Improving a minibinder against PqqD

The target is coenzyme PQQ synthesis protein D (PqqD) from Bacillota, or possibly one domain of it: MKYAIQPGVLLETVCDEHLLIATGEARGKVPYVKNLNETGAWFWQLFEKQLDLAQIEQQAIQTFHISAEQAHNALTAFFGKLQNDGYLIVPKE

The starting design is an 84-residue minibinder: QVEAILKEYKNGRYQRLRVRDDNGNPTDVKIAVLAFEENGQAYIAIIVEKKGKLEYKVIPDLDGPASNSEILIEKDSEYFKFDQ

The predicted pose of the binder on its target:
Amino acid sequence: MKYAIQPGVLLETVCDEHLLIATGEARGKVPYVKNLNETGAWFWQLFEKQLDLAQIEQQAIQTFHISAEQAHNALTAFFGKLQNDGYLIVPKE
Amino acid sequence: QVEAILKEYKNGRYQRLRVRDDNGNPTDVKIAVLAFEENGQAYIAIIVEKKGKLEYKVIPDLDGPASNSEILIEKDSEYFKFDQ
């Protein structure tokens, strides 16, 4: 499954707190701000750098010293939740 | 208009989300997010209260609705943990 960031959604960091915020027209689609923990912000930032899901999983395994299963489950939950809430979209066509 | 927003924040005007740690326990960190308009331009103010200090950032809200309002923060922050 190929995700894209909902146009207008930004990650902003203030005093080490990480917030996903919809701007412009996106706020009608995503009306809530989401506070991400450090791991979530780390996943989002790698995704912004255009790493694919497998690349992010490999970096998570190496960085957090976790199993491939743990990395896969965390990343699947992260992207699935964000897609359900509108911060990520699955483009069609 | 930022100084007025910060004064109203200190006076308890805005709803604040208390940040939770990775175990779901509340911390002393609080966040408020506000849409506002100044000189015909839309902005978003982000206010974080941490360790008795206020820090803030203002970002442009280009093509955003021209309104003054609180932007709601989800009560259930995302917690992604790898340990058991």
């Amino acid at each position: 499954m190929k995700y894209a960031i909902q146009p207008g959604v930004l990650l902003e960091t203030v005093c080490d707190e990480h917030l996903l915020i919809a701007t412009g027209e996106a706020r009608g689609k995503v009306p809530y701000v989401k506070n991400l923990n450090e791991t979530g912000a780390w996943f989002w930032q790698l995704f912004e750098k255009q790493l694919d899901l497998a690349q992010i999983e490999q970096q998570a395994i190496q960085t957090f010293h976790i199993s491939a299963e743990q990395a896969h489950n965390a990343l699947t939950a992260f992207f699935g939740k964000l897609q359900n809430d509108g911060y990520l979209i699955v483009p069609k066509e | 208009q930022v100084e007025a927003i910060l004064k109203e924040y200190k006076n308890g005007r805005y709803q604040r989300l208390r940040v939770r740690d990775d175990n779901g326990n509340p911390t002393d960190v609080k966040i408020a997010v506000l849409a506002f308009e100044e000189n015909g331009q839309a902005y978003i103010a982000i206010i974080v209260e941490k360790k008795g200090k206020l820090e803030y950032k203002v970002i442009p809200d280009l093509d955003g609705p021209a309104s003054n309002s609180e932007i709601l923060i989800e009560k259930d922050s995302e917690y992604f943990k790898f340990d058991q």

The binder's strands lie against the target's Glu12, Val14, Cys15, Glu17, Leu19 and Ile21, and binder Asp61 forms a salt bridge with target Arg27. The binder's C-terminal tail runs along target Tyr32 to Asn37 and reaches a largely hydrophobic patch of target Thr39, Phe43, Phe64, Ile66, Ala74 and Phe78.

All structures and outcomes here are computed predictions, not laboratory measurements. Each candidate is made from the best design so far, the reference, and compared with it.

1. Lys75Ser, Tyr79Gln and Lys81Arg alter the binder's tail, where Tyr79 grazes target Asn37 and neither lysine holds a steady contact. Introduced into the reference, they produce no net change in predicted binding. Gln79 still only grazes Asn37, and Arg81 brushes target Ala74. Hydrogen bonds to target Val33 and Asn37 disappear elsewhere without evident cost. The starting design remains the reference.

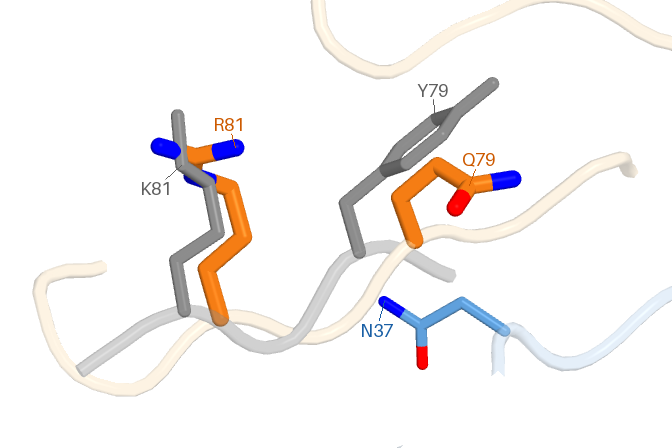
Tyr79Gln and Lys81Arg with target Asn37, showing old side chains in gray, new ones in orange and target residues in blue. These views use one predicted model apiece and draw its polar contacts as dashes; the description keeps to bonds found in a majority of the models.

2. Leu72Pro replaces a loop residue that rests on target Tyr32 and shares a backbone hydrogen bond with target Val33. Variant and reference are predicted to bind about the same. Proline preserves both contacts, which may be why it is tolerated, but it is not adopted here.

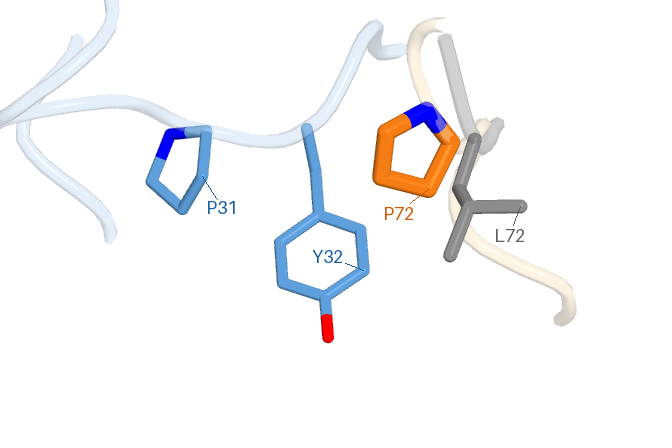
Leu72Pro beside target Pro31 and Tyr32.

3. Ile46Trp, Tyr56Ile and Leu72Tyr come together. In the binder's second strand, Ile46 sits against target Glu12, Val14 and Ile21; in the third, Tyr56 grazes Val14; Leu72 contacts target Tyr32 and Val33. This variant loses a great deal of predicted affinity and is dropped. Trp46 trades Val14 for target Leu19, Tyr72 adds contacts with target Pro31, and binder Lys57 loses its hydrogen bond to target Thr13. The bulky indole may disturb the fit between the strands, although its effect is not isolated.

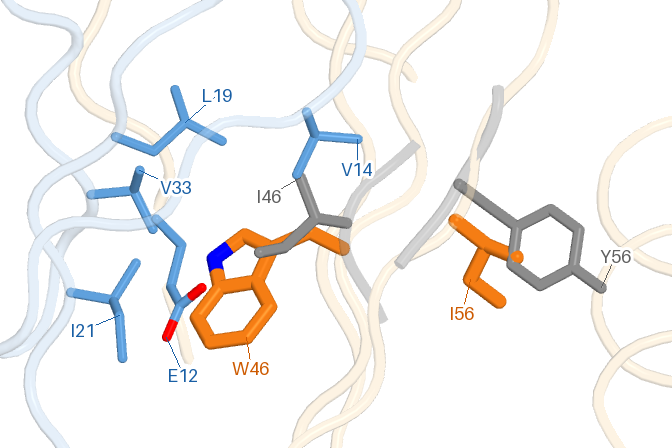
Ile46Trp and Tyr56Ile with target Glu12, Val14, Leu19, Ile21 and Val33.

4. Tyr79Gln, Phe80Pro and Asp83Lys change the tail. Tyr79 grazes target Asn37, Phe80 bonds to Asn37 through its backbone and leans on target Phe78, and Asp83 has no steady partner. The predicted change in binding is an increase, and this candidate becomes the reference. Gln79 hydrogen-bonds to the backbone of target Asn35 and Asn37 and lies against Leu36. Pro80 keeps the old contacts and adds target Thr39 and Phe43, while Lys83 only brushes target Phe64. Binder Phe82 gains a backbone hydrogen bond to Thr39. Since Gln79 made no such bonds in candidate 1, proline may be shaping the tail so that its neighbors can engage.

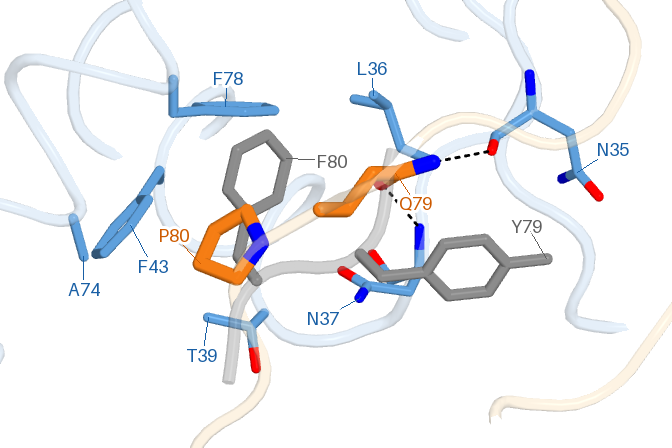
Phe80Pro and Tyr79Gln with target Asn35, Leu36, Asn37, Thr39, Phe43 and Phe78.

5. Gln79Ala, Lys81Arg and Lys83Asp replace the glutamine bonded to target Asn35 and Asn37, plus two lysines with only glancing contacts. In the reference, they produce a loss in predicted binding and are discarded. Ala79 takes over the contacts of binder Pro80, which moves toward target Ala74, while Arg81 and Asp83 touch little or nothing. The tail seems to slip by one residue, perhaps because glutamine no longer holds it in register.

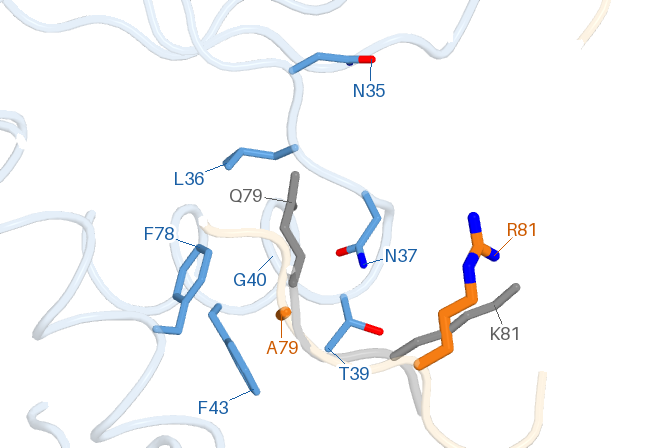
Gln79Ala and Lys81Arg with target Asn35, Asn37, Thr39, Phe43 and Phe78.

6. Lys83Pro changes a tail residue that just reaches target Phe64. Set against the reference, the variant is expected to bind about equally, so the reference stays. Pro83 has no steady contact, and binder Phe82 loses its hydrogen bond to target Thr39. Lys83 therefore probably contributes little.

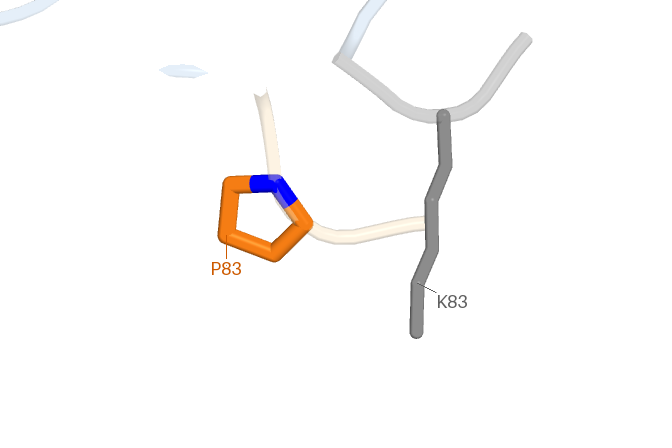
Lys83Pro, with the old binder laid onto the new pose and no target residue close enough to draw.

7. Leu62Ile swaps isomers at a loop position that skims target Gly24. The variant keeps its predicted affinity and is not carried forward. Ile62 skims the same residue, so side-chain branching seems unimportant at this edge.

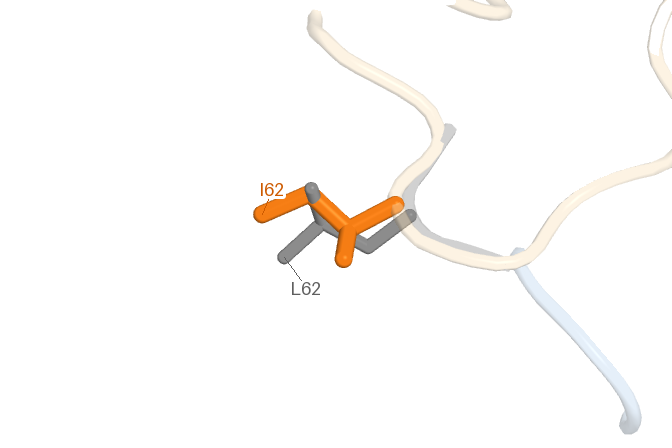
Leu62Ile, with no target residue near enough to show.

8. Ile59His replaces a third-strand residue lying against target Glu12. The computed effect on binding is a decrease, so Ile59 stays. Histidine adds a hydrogen bond to Glu12 and touches target Leu10, so its contacts do not explain the loss. One possibility is that the new bond fails to repay the cost of desolvating polar groups and giving up a good strand former.

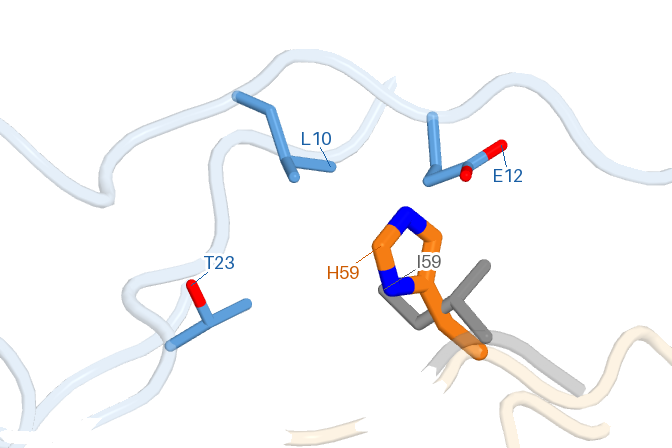
Ile59His with target Leu10, Glu12 and Thr23.

9. Glu74Ala, Gln79Tyr and Phe82Val span the tail. Glu74 forms a salt bridge with target Lys34, Gln79 bonds to the target backbone, and Phe82 nestles among target Thr39, Phe64, Ile66 and Ala74. Introduced into the reference, they lower predicted binding and are not kept. The salt bridge goes, Tyr79 exchanges its hydrogen bonds for packing around target Phe78 and Leu82, and Val82 touches target Phe43 but lacks the Ala74 contact and the Thr39 bond. Binder Pro80 also loses its bond to target Asn37. Lost hydrogen bonds are a plausible cause, though no single mutation can be blamed.

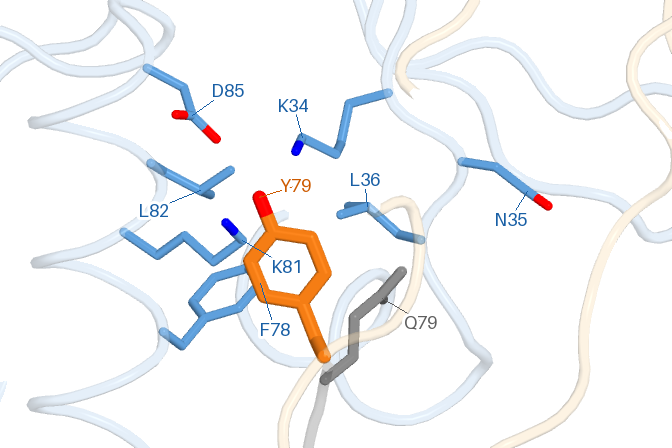
Gln79Tyr with target Lys34, Leu36, Phe78, Lys81 and Leu82.

10. Ile71Leu alters a fourth-strand residue touching target Arg27 and Val33. Variant and reference are modelled as binding about the same, and Ile71 stays. Leucine touches both partners too, suggesting that either aliphatic shape fits.

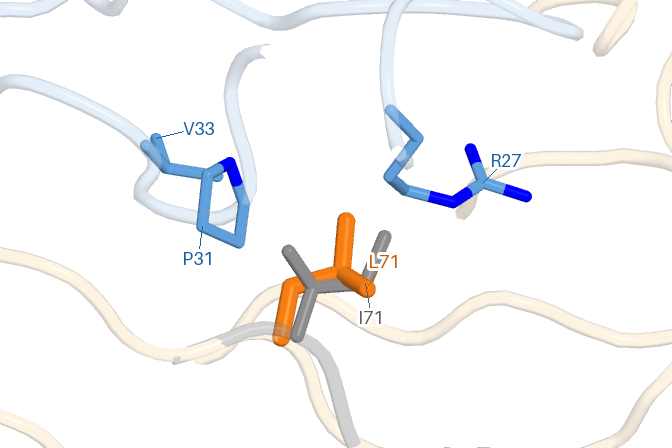
Ile71Leu with target Arg27, Pro31 and Val33.

11. Ile31His, Ala35Asp and Pro60Tyr fall in the binder's strands. Ile31 lies on target Glu17 and Leu19, while Ala35 and Pro60 graze target Arg27 and Thr23, respectively. The variant loses predicted affinity and is set aside. His31 leaves Leu19 for target Asn35, Asp35 forms a salt bridge with Arg27, and Tyr60 finds no steady partner. The lost hydrophobic contact may outweigh the new charge pair.

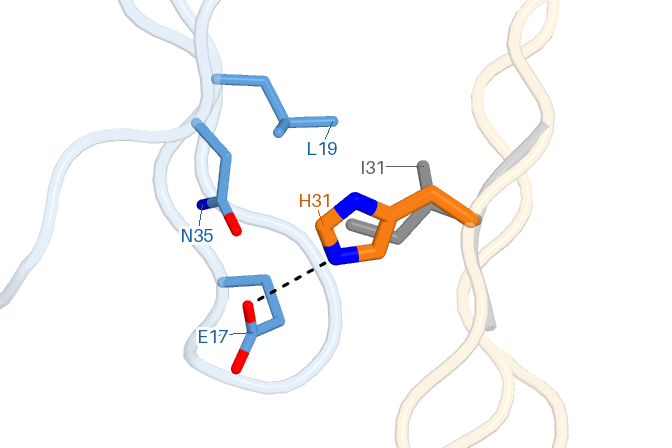
Ile31His with target Glu17, Leu19 and Asn35.

12. Glu74Ser removes a charge that pairs with target Lys34 but also sits near target Asp85. The predicted change in binding is essentially none, so Glu74 stays. Serine retains the backbone hydrogen bond with target Val33. The lost attraction and the relieved repulsion may roughly cancel.

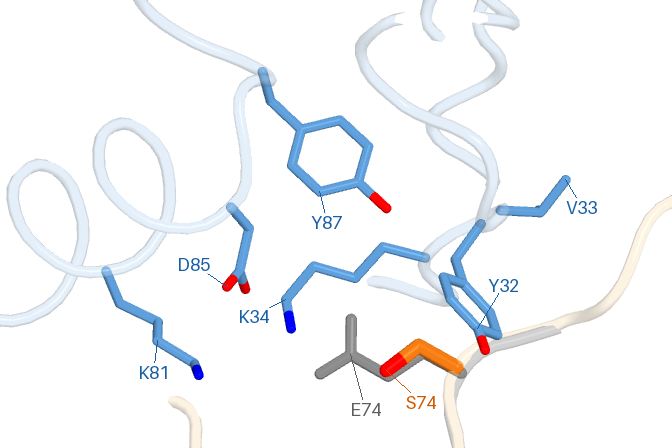
Glu74Ser with target Tyr32, Val33, Lys34 and Asp85.

13. Leu72Pro is now made alongside the tail from candidate 4, with Leu72 still contacting target Tyr32 and Val33. The variant gains predicted affinity and becomes the reference. Pro72 makes the same contacts, binder Ile44 picks up target Thr23, and binder Gln84 leaves target Phe64. These shifts do not clearly explain the gain. Proline may stiffen the loop usefully, but given candidate 2, any benefit seems to depend on the rest of the tail.

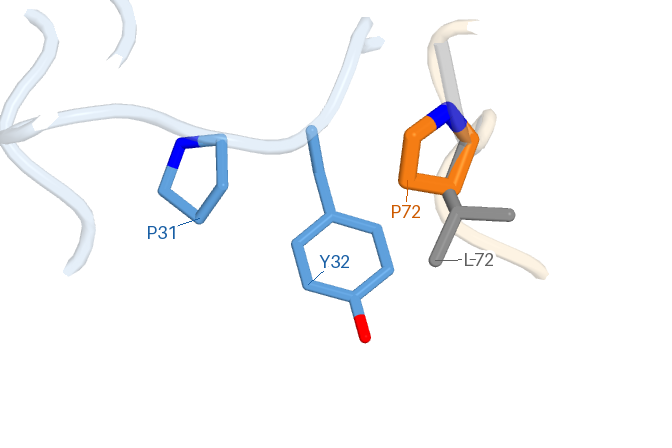
Leu72Pro next to target Pro31 and Tyr32.

14. Asp63Asn neutralizes a loop residue that brushes target Gly24. Compared with the reference, the variant is predicted to bind about as well, and it is not adopted. Asn63 only skims target Gly24 and Glu25, so this charge probably matters little.

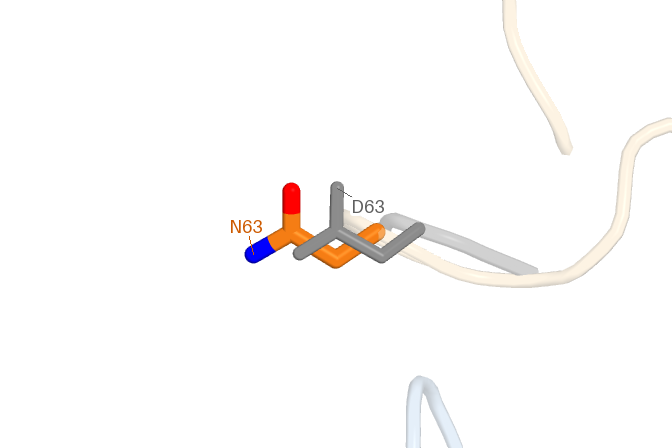
Asp63Asn, with no target residue within drawing distance.

15. Pro80Phe restores the starting residue where proline touches target Thr39, Phe43 and Phe78. The variant loses predicted affinity, so Pro80 stays. Phe80 keeps Phe78 and the backbone bond to target Asn37 but misses Thr39 and Phe43. Binder Gln79 also leaves target Leu36, and binder Phe82 loses its bond to Thr39. This single reversal isolates a contribution from proline, probably through both its own packing and the placement of its neighbors.

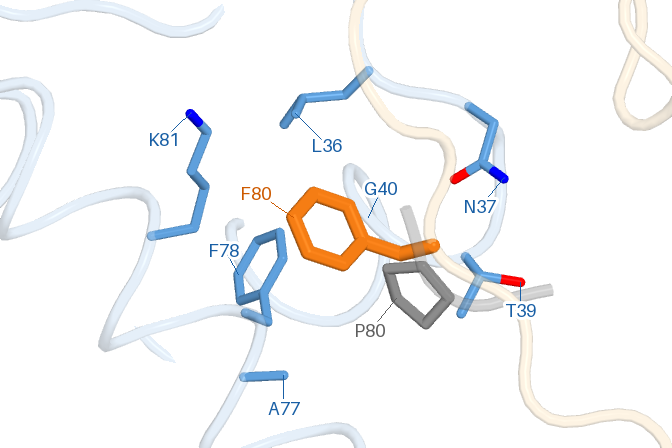
Pro80Phe with target Leu36, Asn37, Thr39 and Phe78.

16. Ile31Arg, Gly64Ser and Phe82Tyr affect three binder regions. Ile31 rests on target Glu17 and Leu19, Gly64 grazes target Gly24 and Arg27, and Phe82 occupies the hydrophobic patch. Added to the reference, they produce a loss in predicted binding and are dropped. Arg31 gives up its packing for a hydrogen bond to target Asn35, and Ser64 stays peripheral. Tyr82 keeps the phenylalanine's contacts, but binder Pro80 loses its packing. Either loss of packing could be responsible.

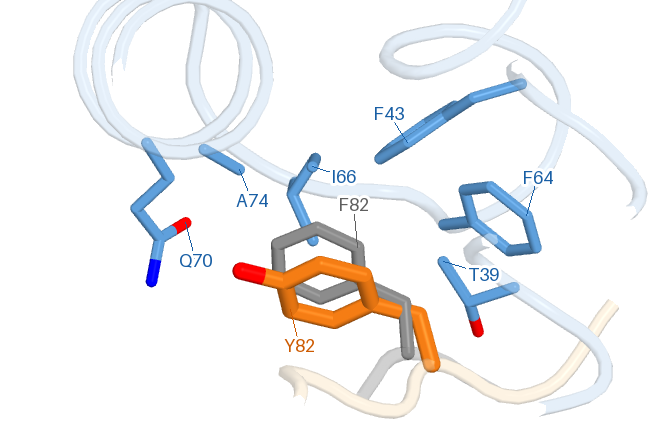
Phe82Tyr with target Thr39, Phe43, Phe64, Ile66, Gln70 and Ala74.

The best design is candidate 13, which carries Leu72Pro, Tyr79Gln, Phe80Pro and Asp83Lys and is predicted to bind far better than the start: QVEAILKEYKNGRYQRLRVRDDNGNPTDVKIAVLAFEENGQAYIAIIVEKKGKLEYKVIPDLDGPASNSEIPIEKDSEQPKFKQ

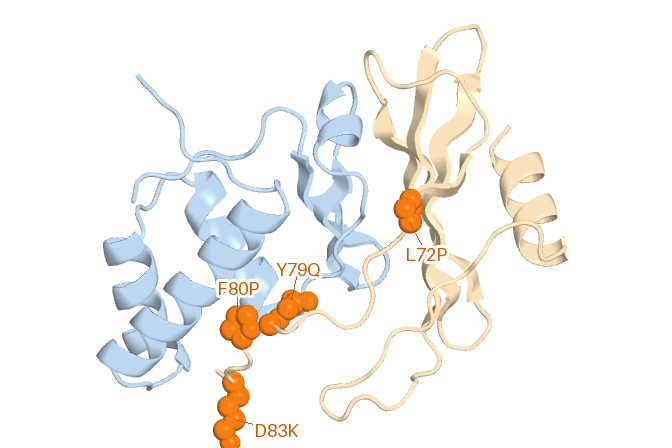
The final complex, with the target in pale blue, the binder in pale orange and side chains that differ from the start as orange spheres.

Against this target, the predictions favor aliphatic side chains at binder positions 31, 46 and 59, covering target Glu12, Val14, Glu17, Leu19 and Ile21. Isoleucine or leucine serves at 71. Binder Lys57 and Asp61 supply salt bridges to target Glu12 and Arg27, though neither is tested by mutation.

In the tail, they favor Gln79 bonding to the target backbone at Asn35 and Asn37, Pro80 against target Thr39, Phe43 and Phe78, and, with that tail in place, Pro72 against target Tyr32. Phenylalanine remains the best-supported choice at 82, beside target Phe64 and Ile66. Binder positions 62, 63, 74 and 83 tolerate the single mutations tried.

The predictions disfavor histidine at binder position 59 and phenylalanine at 80. With less certainty, because these mutations come in groups, they also disfavor tryptophan at 46, histidine or arginine at 31, and replacing Gln79 or Phe82. An added hydrogen bond or salt bridge is no assurance of better predicted binding, so check what packing it displaces.